Variants of a minibinder against an Actinomycetes Nudix hydrolase domain-containing protein

Target sequence: MRDGDGWTQCTLGHRHWGLFGAAGLLAVTVGRPYVLMQHRAPWSHGGDTWGVPGGARGSTETARVAAERETVEETALDVSRLTQVGEHVADHGTWSYTTIVATVPERLPVVPDRESVALLWVPADEVTSLPLLPAFAAAWPALQALLP

Starting binder sequence (93 residues): MNLDAIRITGTVLKKTDDYLIVEVTAYDAETGASGESVPTLTQRLPRDKKTGKYFVPRLLPSDPPPIWVEEDEAIAAAKERFRKLVIFILRSR

Computed backbone of the complex, before any changes:
């Protein structure tokens, strides 16, 4: 259990996972853009919806470090192949979610952990066809604009 | 895109006491395209050690409820749910 694991309440009264905020990774292929999407397990937060790998930041982690750590744990994606091209912050005052946007050269191999039932490389223009986690859906227009 | 030309294959990549990893791949049989034009799904199907059955989740809200079934049925169900997902994605264009 990391020191950032836990529920906190933002200034708007909403509960969020991550005492020091949360971070996730939107991995996109060069060329025809495919993005890595995660179908969260029904027993996990946001179960039966699609989003990106991510989780609570540790107290000494940058968003990039947390996003990469969670992505390796949840998908086994080779994060050494990433090149960051942007980021998006969903700011809730005392809590925030940062999505790191990074390219990979191709649809790299992935393996879901127990937080996921599936991982999908999907064309970027088809992401909204999936039943998305509401917070990710709200961020998607800004995230899509950051893709190369 | 000819939805009738889409074929689904499933390959067990890893099998442990706790789960299967299955790669489910769609191909356009008319063009031979795979991986380039269609999505690729990697699934984790948990195994219940008490019953030996595997969990098959919904991929779309319209899918039947999640089930716990024997390995061959689980792979077949996973392929069918992926086929519906691929068709759903392609029709949404």

The site centred on target strand V117–P123. The binder's third strand paired with it through backbone hydrogen bonds, from T40, T42 and R44 to target W121, L119 and V117. The preceding binder loop met target Y34 and R107, the fourth strand met target P42 and W43, and the binder's helix lay against target E126 and S129.

All structures and binding changes here were computed rather than measured. Each trial mutated the binder, building on the best design so far, and mutations were carried forward only where stated.

Trial 1. L41Y/I89L changed a third-strand leucine that touched target A118 and L120 and a helix isoleucine that touched target E126. Assessment of the pair suggested poorer predicted binding. Y41 kept the same partners, L89 shifted to target L130, and binder P61 lost target P131. A polar hydroxyl may suit the nonpolar patch at position 41 poorly, but either mutation could have been responsible.

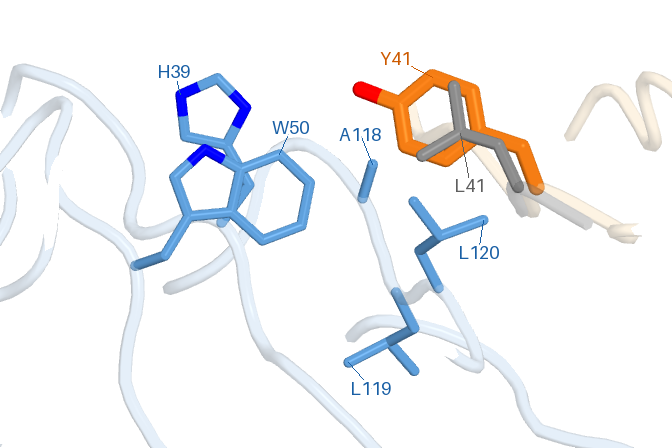
L41Y with target H39, W50, A118, L119 and L120, showing the old side chain in gray, the new one in orange and target residues in blue. Each close-up shows one of several predicted models, with close polar atoms joined by dashes; the text counts only contacts that most of the models share.

Trial 2. F88L replaced a helix phenylalanine resting on target S129. With F88L, the binder was predicted to hold the target about as firmly. L88 still touched S129, while binder I89 gained target V122 and binder R93 lost its salt bridge to target E126. The S129 contact apparently did not require an aromatic ring.

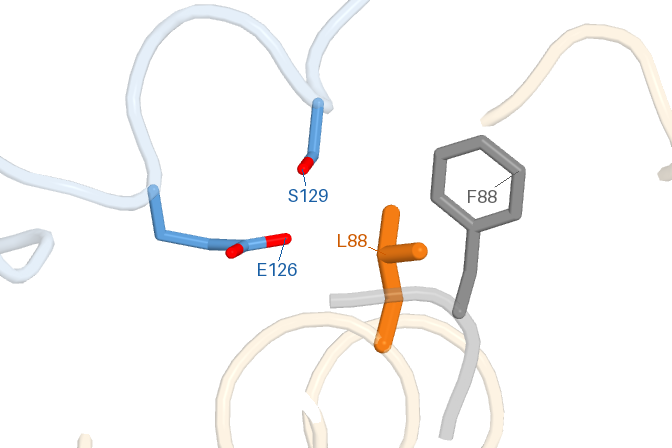
F88L with target E126 and S129.

Trial 3. P39L/L41F altered a loop proline lying against target L120 and the leucine contacting target A118 and L120. This variant was essentially no different from the best design so far in predicted binding. L39 additionally reached target P123 and F41 reached target W50, but binder E36 and V38 lost backbone hydrogen bonds to target Y34 and R107. The extra packing may have offset those losses.

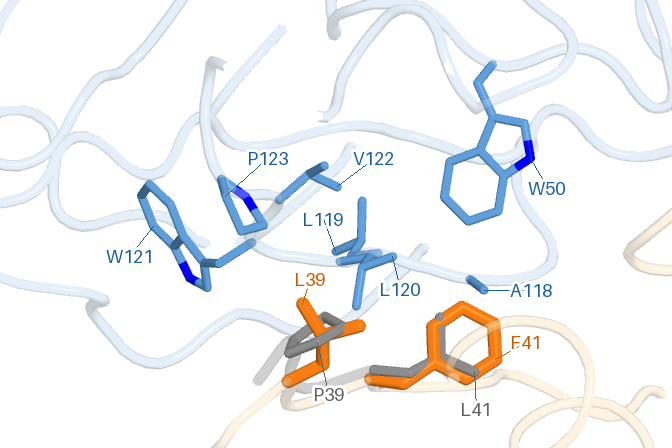
P39L/L41F with target W50 and A118–P123.

Trial 4. L41F/L85D changed the leucine on target A118 and L120, along with a helix leucine that only grazed target W50, L120 and L130. These mutations strongly disfavored predicted binding. The binder could not be placed reliably, so no new contacts could be assigned. Since F41 had been tolerated in trial 3, the likelier cause was D85, whose charge would be costly to bury beside hydrophobic side chains.

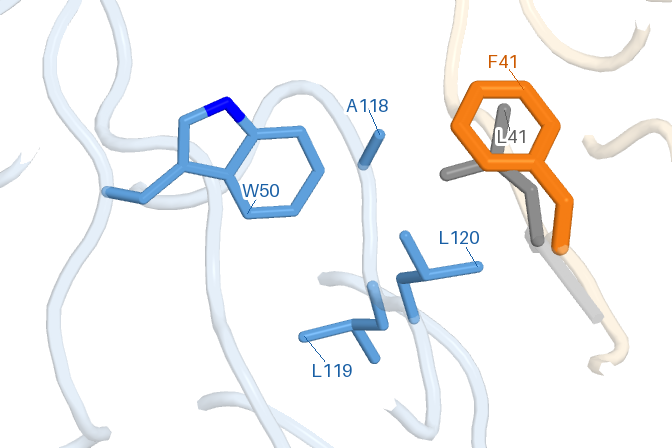
L41F with target W50, A118, L119 and L120.

Trial 5. E36A/R93E replaced a loop glutamate with a backbone hydrogen bond to target Y34, and the terminal arginine, which paired with target E126 but lay near positively charged target R32. The binder bearing both was predicted to perform like the best design so far. A36 kept its bond, and E93 made a backbone hydrogen bond to E126. Relief of repulsion from R32 may have balanced the lost salt bridge.

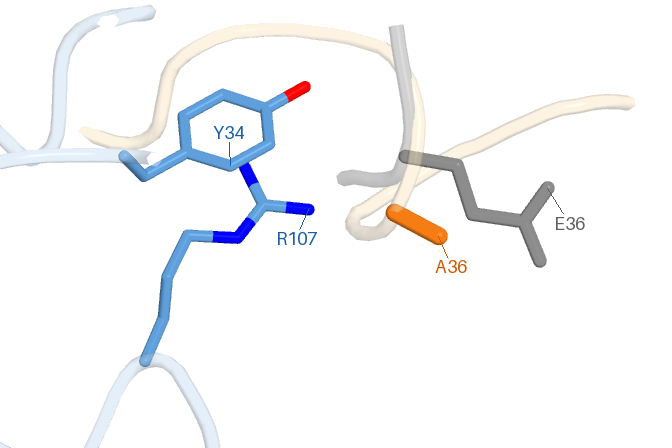
E36A with target Y34 and R107.

Trial 6. G35D/F88H changed a loop glycine whose backbone bonded to target R107 and the phenylalanine on target S129. The variant was predicted to bind more strongly than the best design so far, and both mutations were carried forward. D35 had no stable target contact, whereas H88 stayed against S129 and hydrogen-bonded to its backbone. Binder L85 also settled on target L120, and binder S92 bonded to target E126. Histidine's ability to both pack and hydrogen-bond plausibly helped, although it was not tested alone.

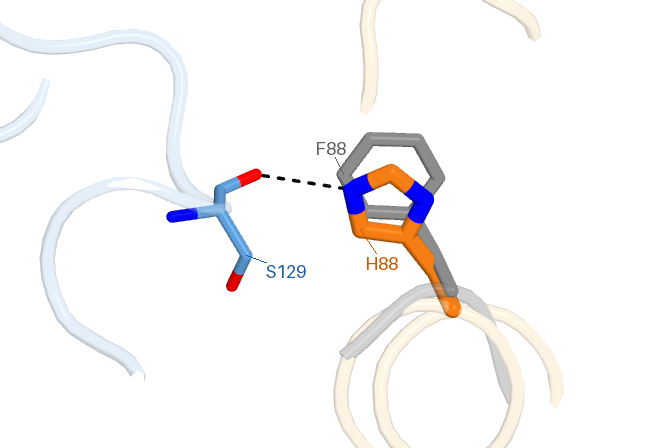
F88H with target S129.

Trial 7. P39A replaced the loop proline, which now touched target L120 and P123. The prediction suggested essentially unchanged binding. A39 only brushed the target, binder E36 and V38 lost their backbone bonds to it, and binder L85 lost L120. The contacts did not explain why these losses were tolerated.

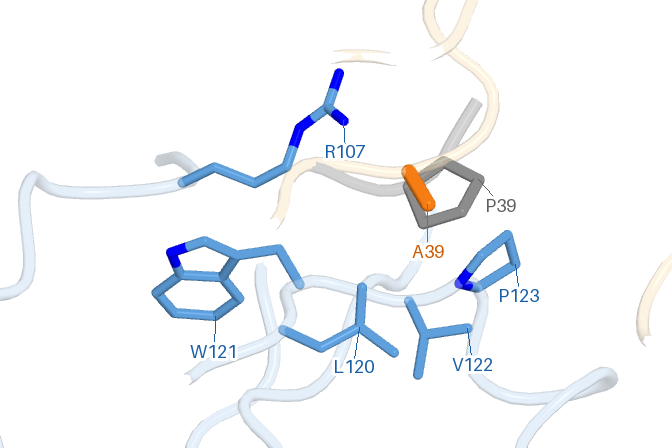
P39A with target R107 and L120–P123.

Trial 8. L41V/P61D shortened the leucine on target A118 and L120 and replaced a loop proline resting on target P131. With these mutations, the modelled binder held the target less firmly. V41 lost A118 and D61 scarcely reached P131, although binder T42 and L59 gained contacts with target V110 and W50. Reduced nonpolar packing at either mutated position could account for the decline.

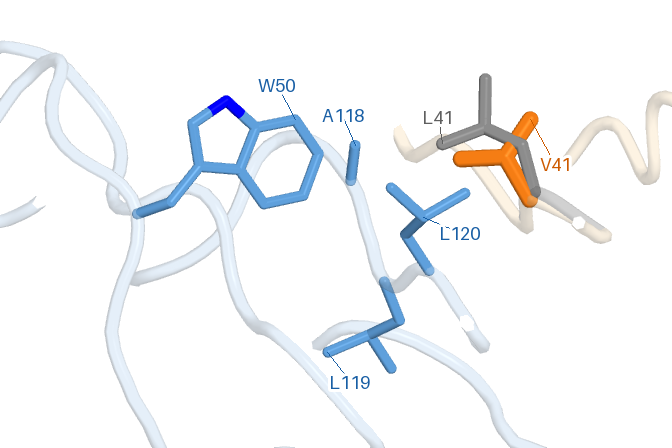
L41V with target W50, A118, L119 and L120.

Trial 9. R44L/F55V changed the third-strand arginine lying along target P112, D113 and R114, and the fourth-strand phenylalanine on target P42 and W43. The variant was a weaker predicted binder than the best design so far. L44 kept the arginine's partners, but V55 made no lasting target contact. Loss of the aromatic packing was a plausible cause, as was loss of a positive charge near D113.

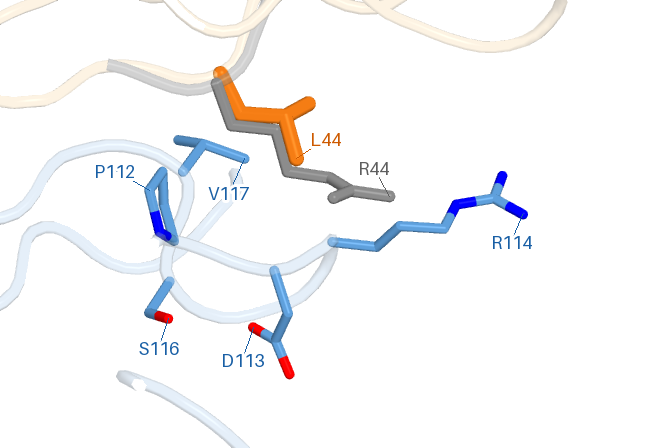
R44L with target P112, D113, R114, S116 and V117.

Trial 10. R44I/R58H replaced the same arginine on target P112–R114 and a loop arginine in marginal contact with target H39. The pair strongly disfavored computed binding. I44 kept the backbone pairing with target V117 but lost D113, while H58 remained peripheral. A short, branched side chain probably followed the target loop less well than arginine, though an effect of H58 could not be excluded.

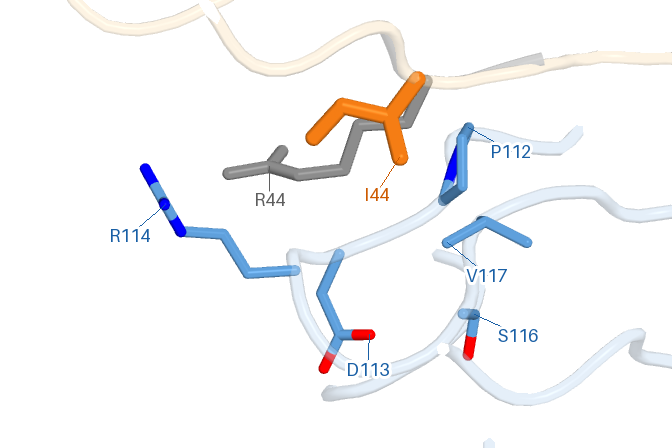
R44I with target P112, D113, R114, S116 and V117.

Trial 11. S37I/T42F altered a loop serine with a backbone bond to target Y34 and a strand threonine touching target P112. The binder bearing them performed about like the best design so far in predicted binding. I37 lost its bond, and F42 moved onto target V110 while staying paired with target L119. Because strand pairing uses the backbone, it could presumably accommodate a different side chain here.

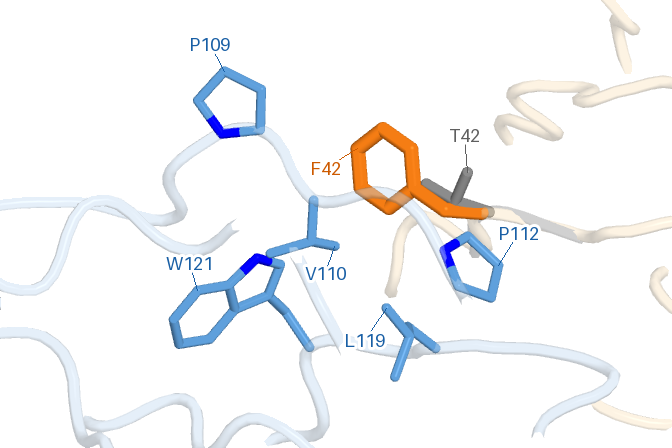
T42F with target P109, V110, P112, L119 and W121.

Trial 12. R44Q/H88Y changed the arginine on target P112–R114 and the histidine bonded to target S129. The variant was expected to bind far less strongly than the best design so far. Y88 preserved the histidine's contacts. Q44 hydrogen-bonded to the backbone of target D113 and S116 but no longer lay against D113 and R114. This pointed to position 44, where neutral hydrogen bonds may not have replaced arginine's reach and charge, although the bulkier Y88 might have contributed.

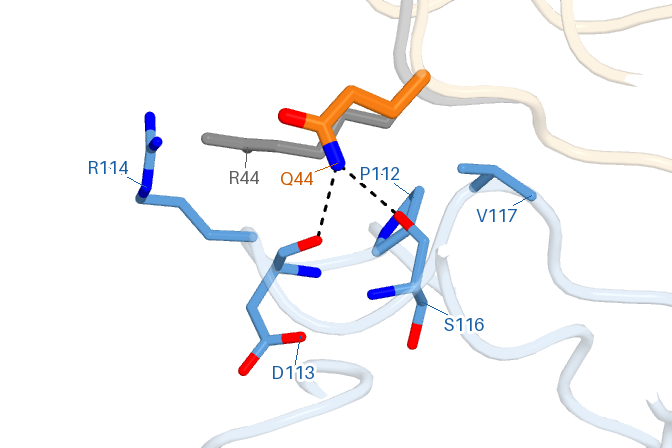
R44Q with target P112, D113, R114, S116 and V117.

Trial 13. V38F enlarged a loop valine whose backbone bonded to target R107. The prediction suggested better binding, and the mutation was carried forward. F38 kept that bond and added nothing at the interface, so the contacts did not explain the gain.

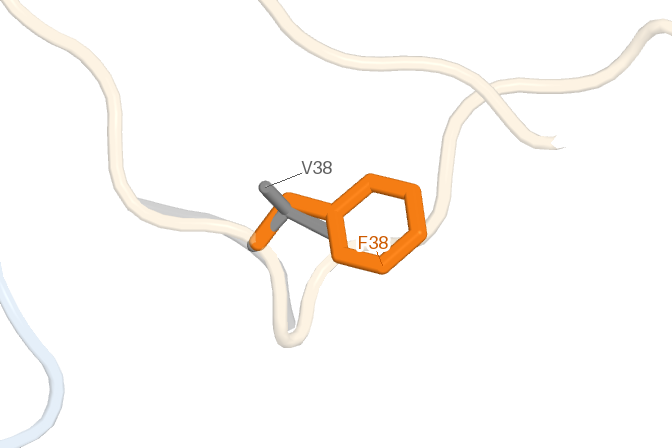
V38F, with no target residue close enough to be drawn.

Trial 14. R44V/R58Q replaced the arginine on target P112–R114 and the arginine that skimmed target H39. With both, the binder was predicted to hold the target much less firmly. V44 retained P112 and its pairing with target V117 but lost D113 and R114, while Q58 stayed marginal. As in trials 10 and 12, reduced coverage of this target loop was the likely reason, though position 44 was never changed alone.

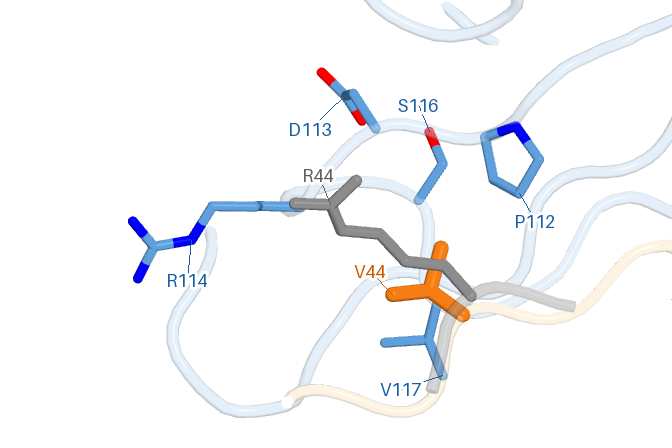
R44V with target P112, D113, R114, S116 and V117.

Trial 15. D35G/S37N restored glycine in place of a loop aspartate with no stable target contact, and replaced the serine bonded to target Y34. The variant was a stronger predicted binder than the best design so far, and both mutations were carried forward. G35 regained its backbone bond to target R107, while N37 only grazed target R32 and Y34, and binder P39 loosened from target L120. Glycine's flexibility may have let the loop reach R107, but the two mutations were not separated.

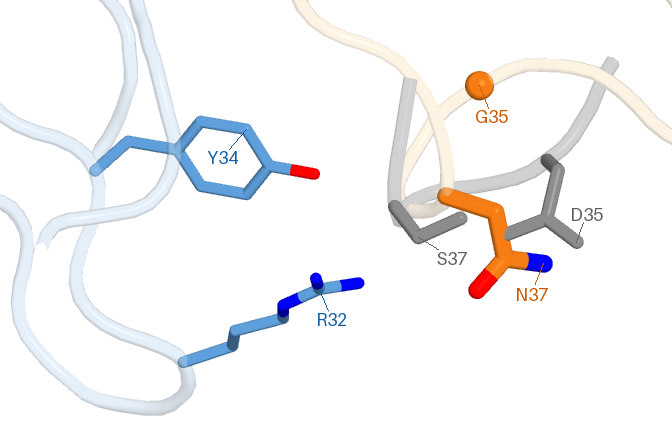
D35G/S37N with target R32 and Y34.

Trial 16. T42V replaced the strand threonine that touched target P112 and paired with target L119. It had a roughly neutral influence on predicted binding. The similarly shaped V42 kept both interactions, suggesting that the hydroxyl was dispensable.

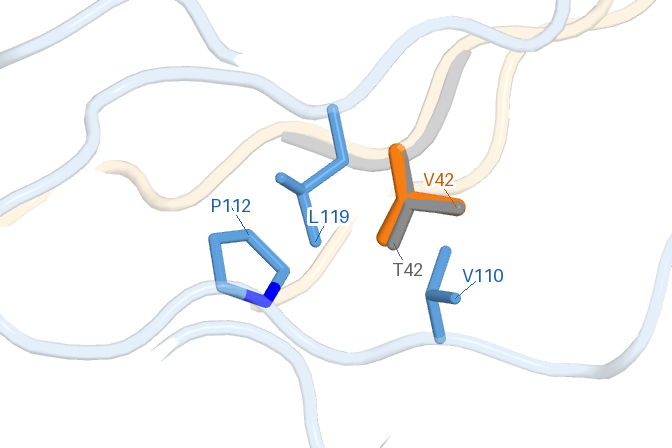
T42V with target V110, P112 and L119.

Trial 17. P39L/L85V changed the proline, now only loosely touching target Y34, R107 and L120–V122, and the helix leucine on target L120. The binder bearing them underperformed the best design so far in predicted binding. L39 reached target P123, but V85 hardly touched L120, which binder F82 now contacted. Binder G35 and T40 lost their backbone bonds to target R107 and W121. Since L39 had been tolerated in trial 3, the shorter V85 was a plausible cause, though L39 may have fitted the altered loop differently.

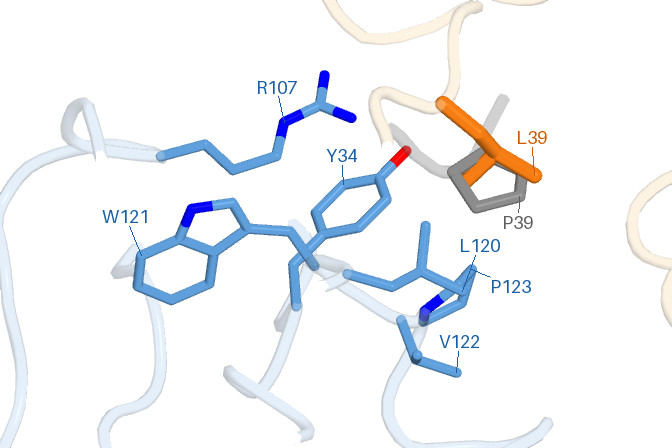
P39L with target Y34, R107 and L120–P123.

The best design overall came from trial 15. It differed from the start by S37N/V38F/F88H, was predicted to bind far better, and had a confidently modelled interface.

Final sequence: MNLDAIRITGTVLKKTDDYLIVEVTAYDAETGASGENFPTLTQRLPRDKKTGKYFVPRLLPSDPPPIWVEEDEAIAAAKERFRKLVIHILRSR

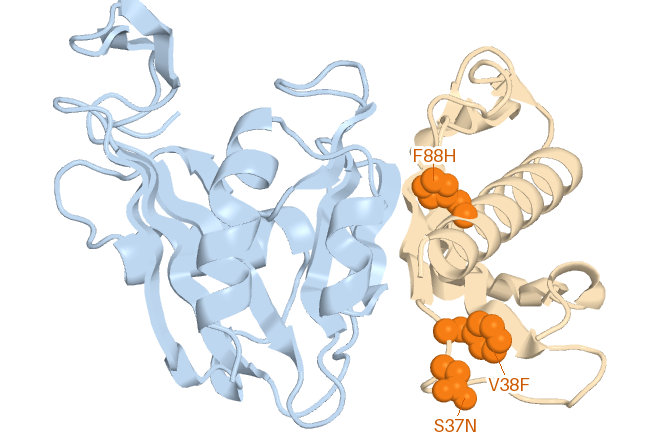
The whole final complex, with the target in pale blue, the binder in pale orange and side chains that differ from the start as orange spheres.

The predictions favored a binder whose positions 40, 42 and 44 paired through the backbone with target W121, L119 and V117. Along that strand, they favored a long, positively charged arginine at 44 against target P112–R114, and a hydrophobic residue at 41, leucine or possibly phenylalanine, over target A118 and L120. Around it, the preferred design placed aromatic F55 on target P42 and W43, P61 on target P131, nonpolar L85 on target L120, and hydrogen-bonding H88 on target S129. Its loop carried G35, N37 and F38, while binder positions 36, 39, 42 and 93 tolerated change in at least one setting.

Because every decline involved paired mutations, the changes to avoid were inferred rather than isolated. The predictions argued most strongly against replacing binder R44 or placing a negative charge at 85, and more tentatively against shrinking binder positions 41, 55 or 85 to valine.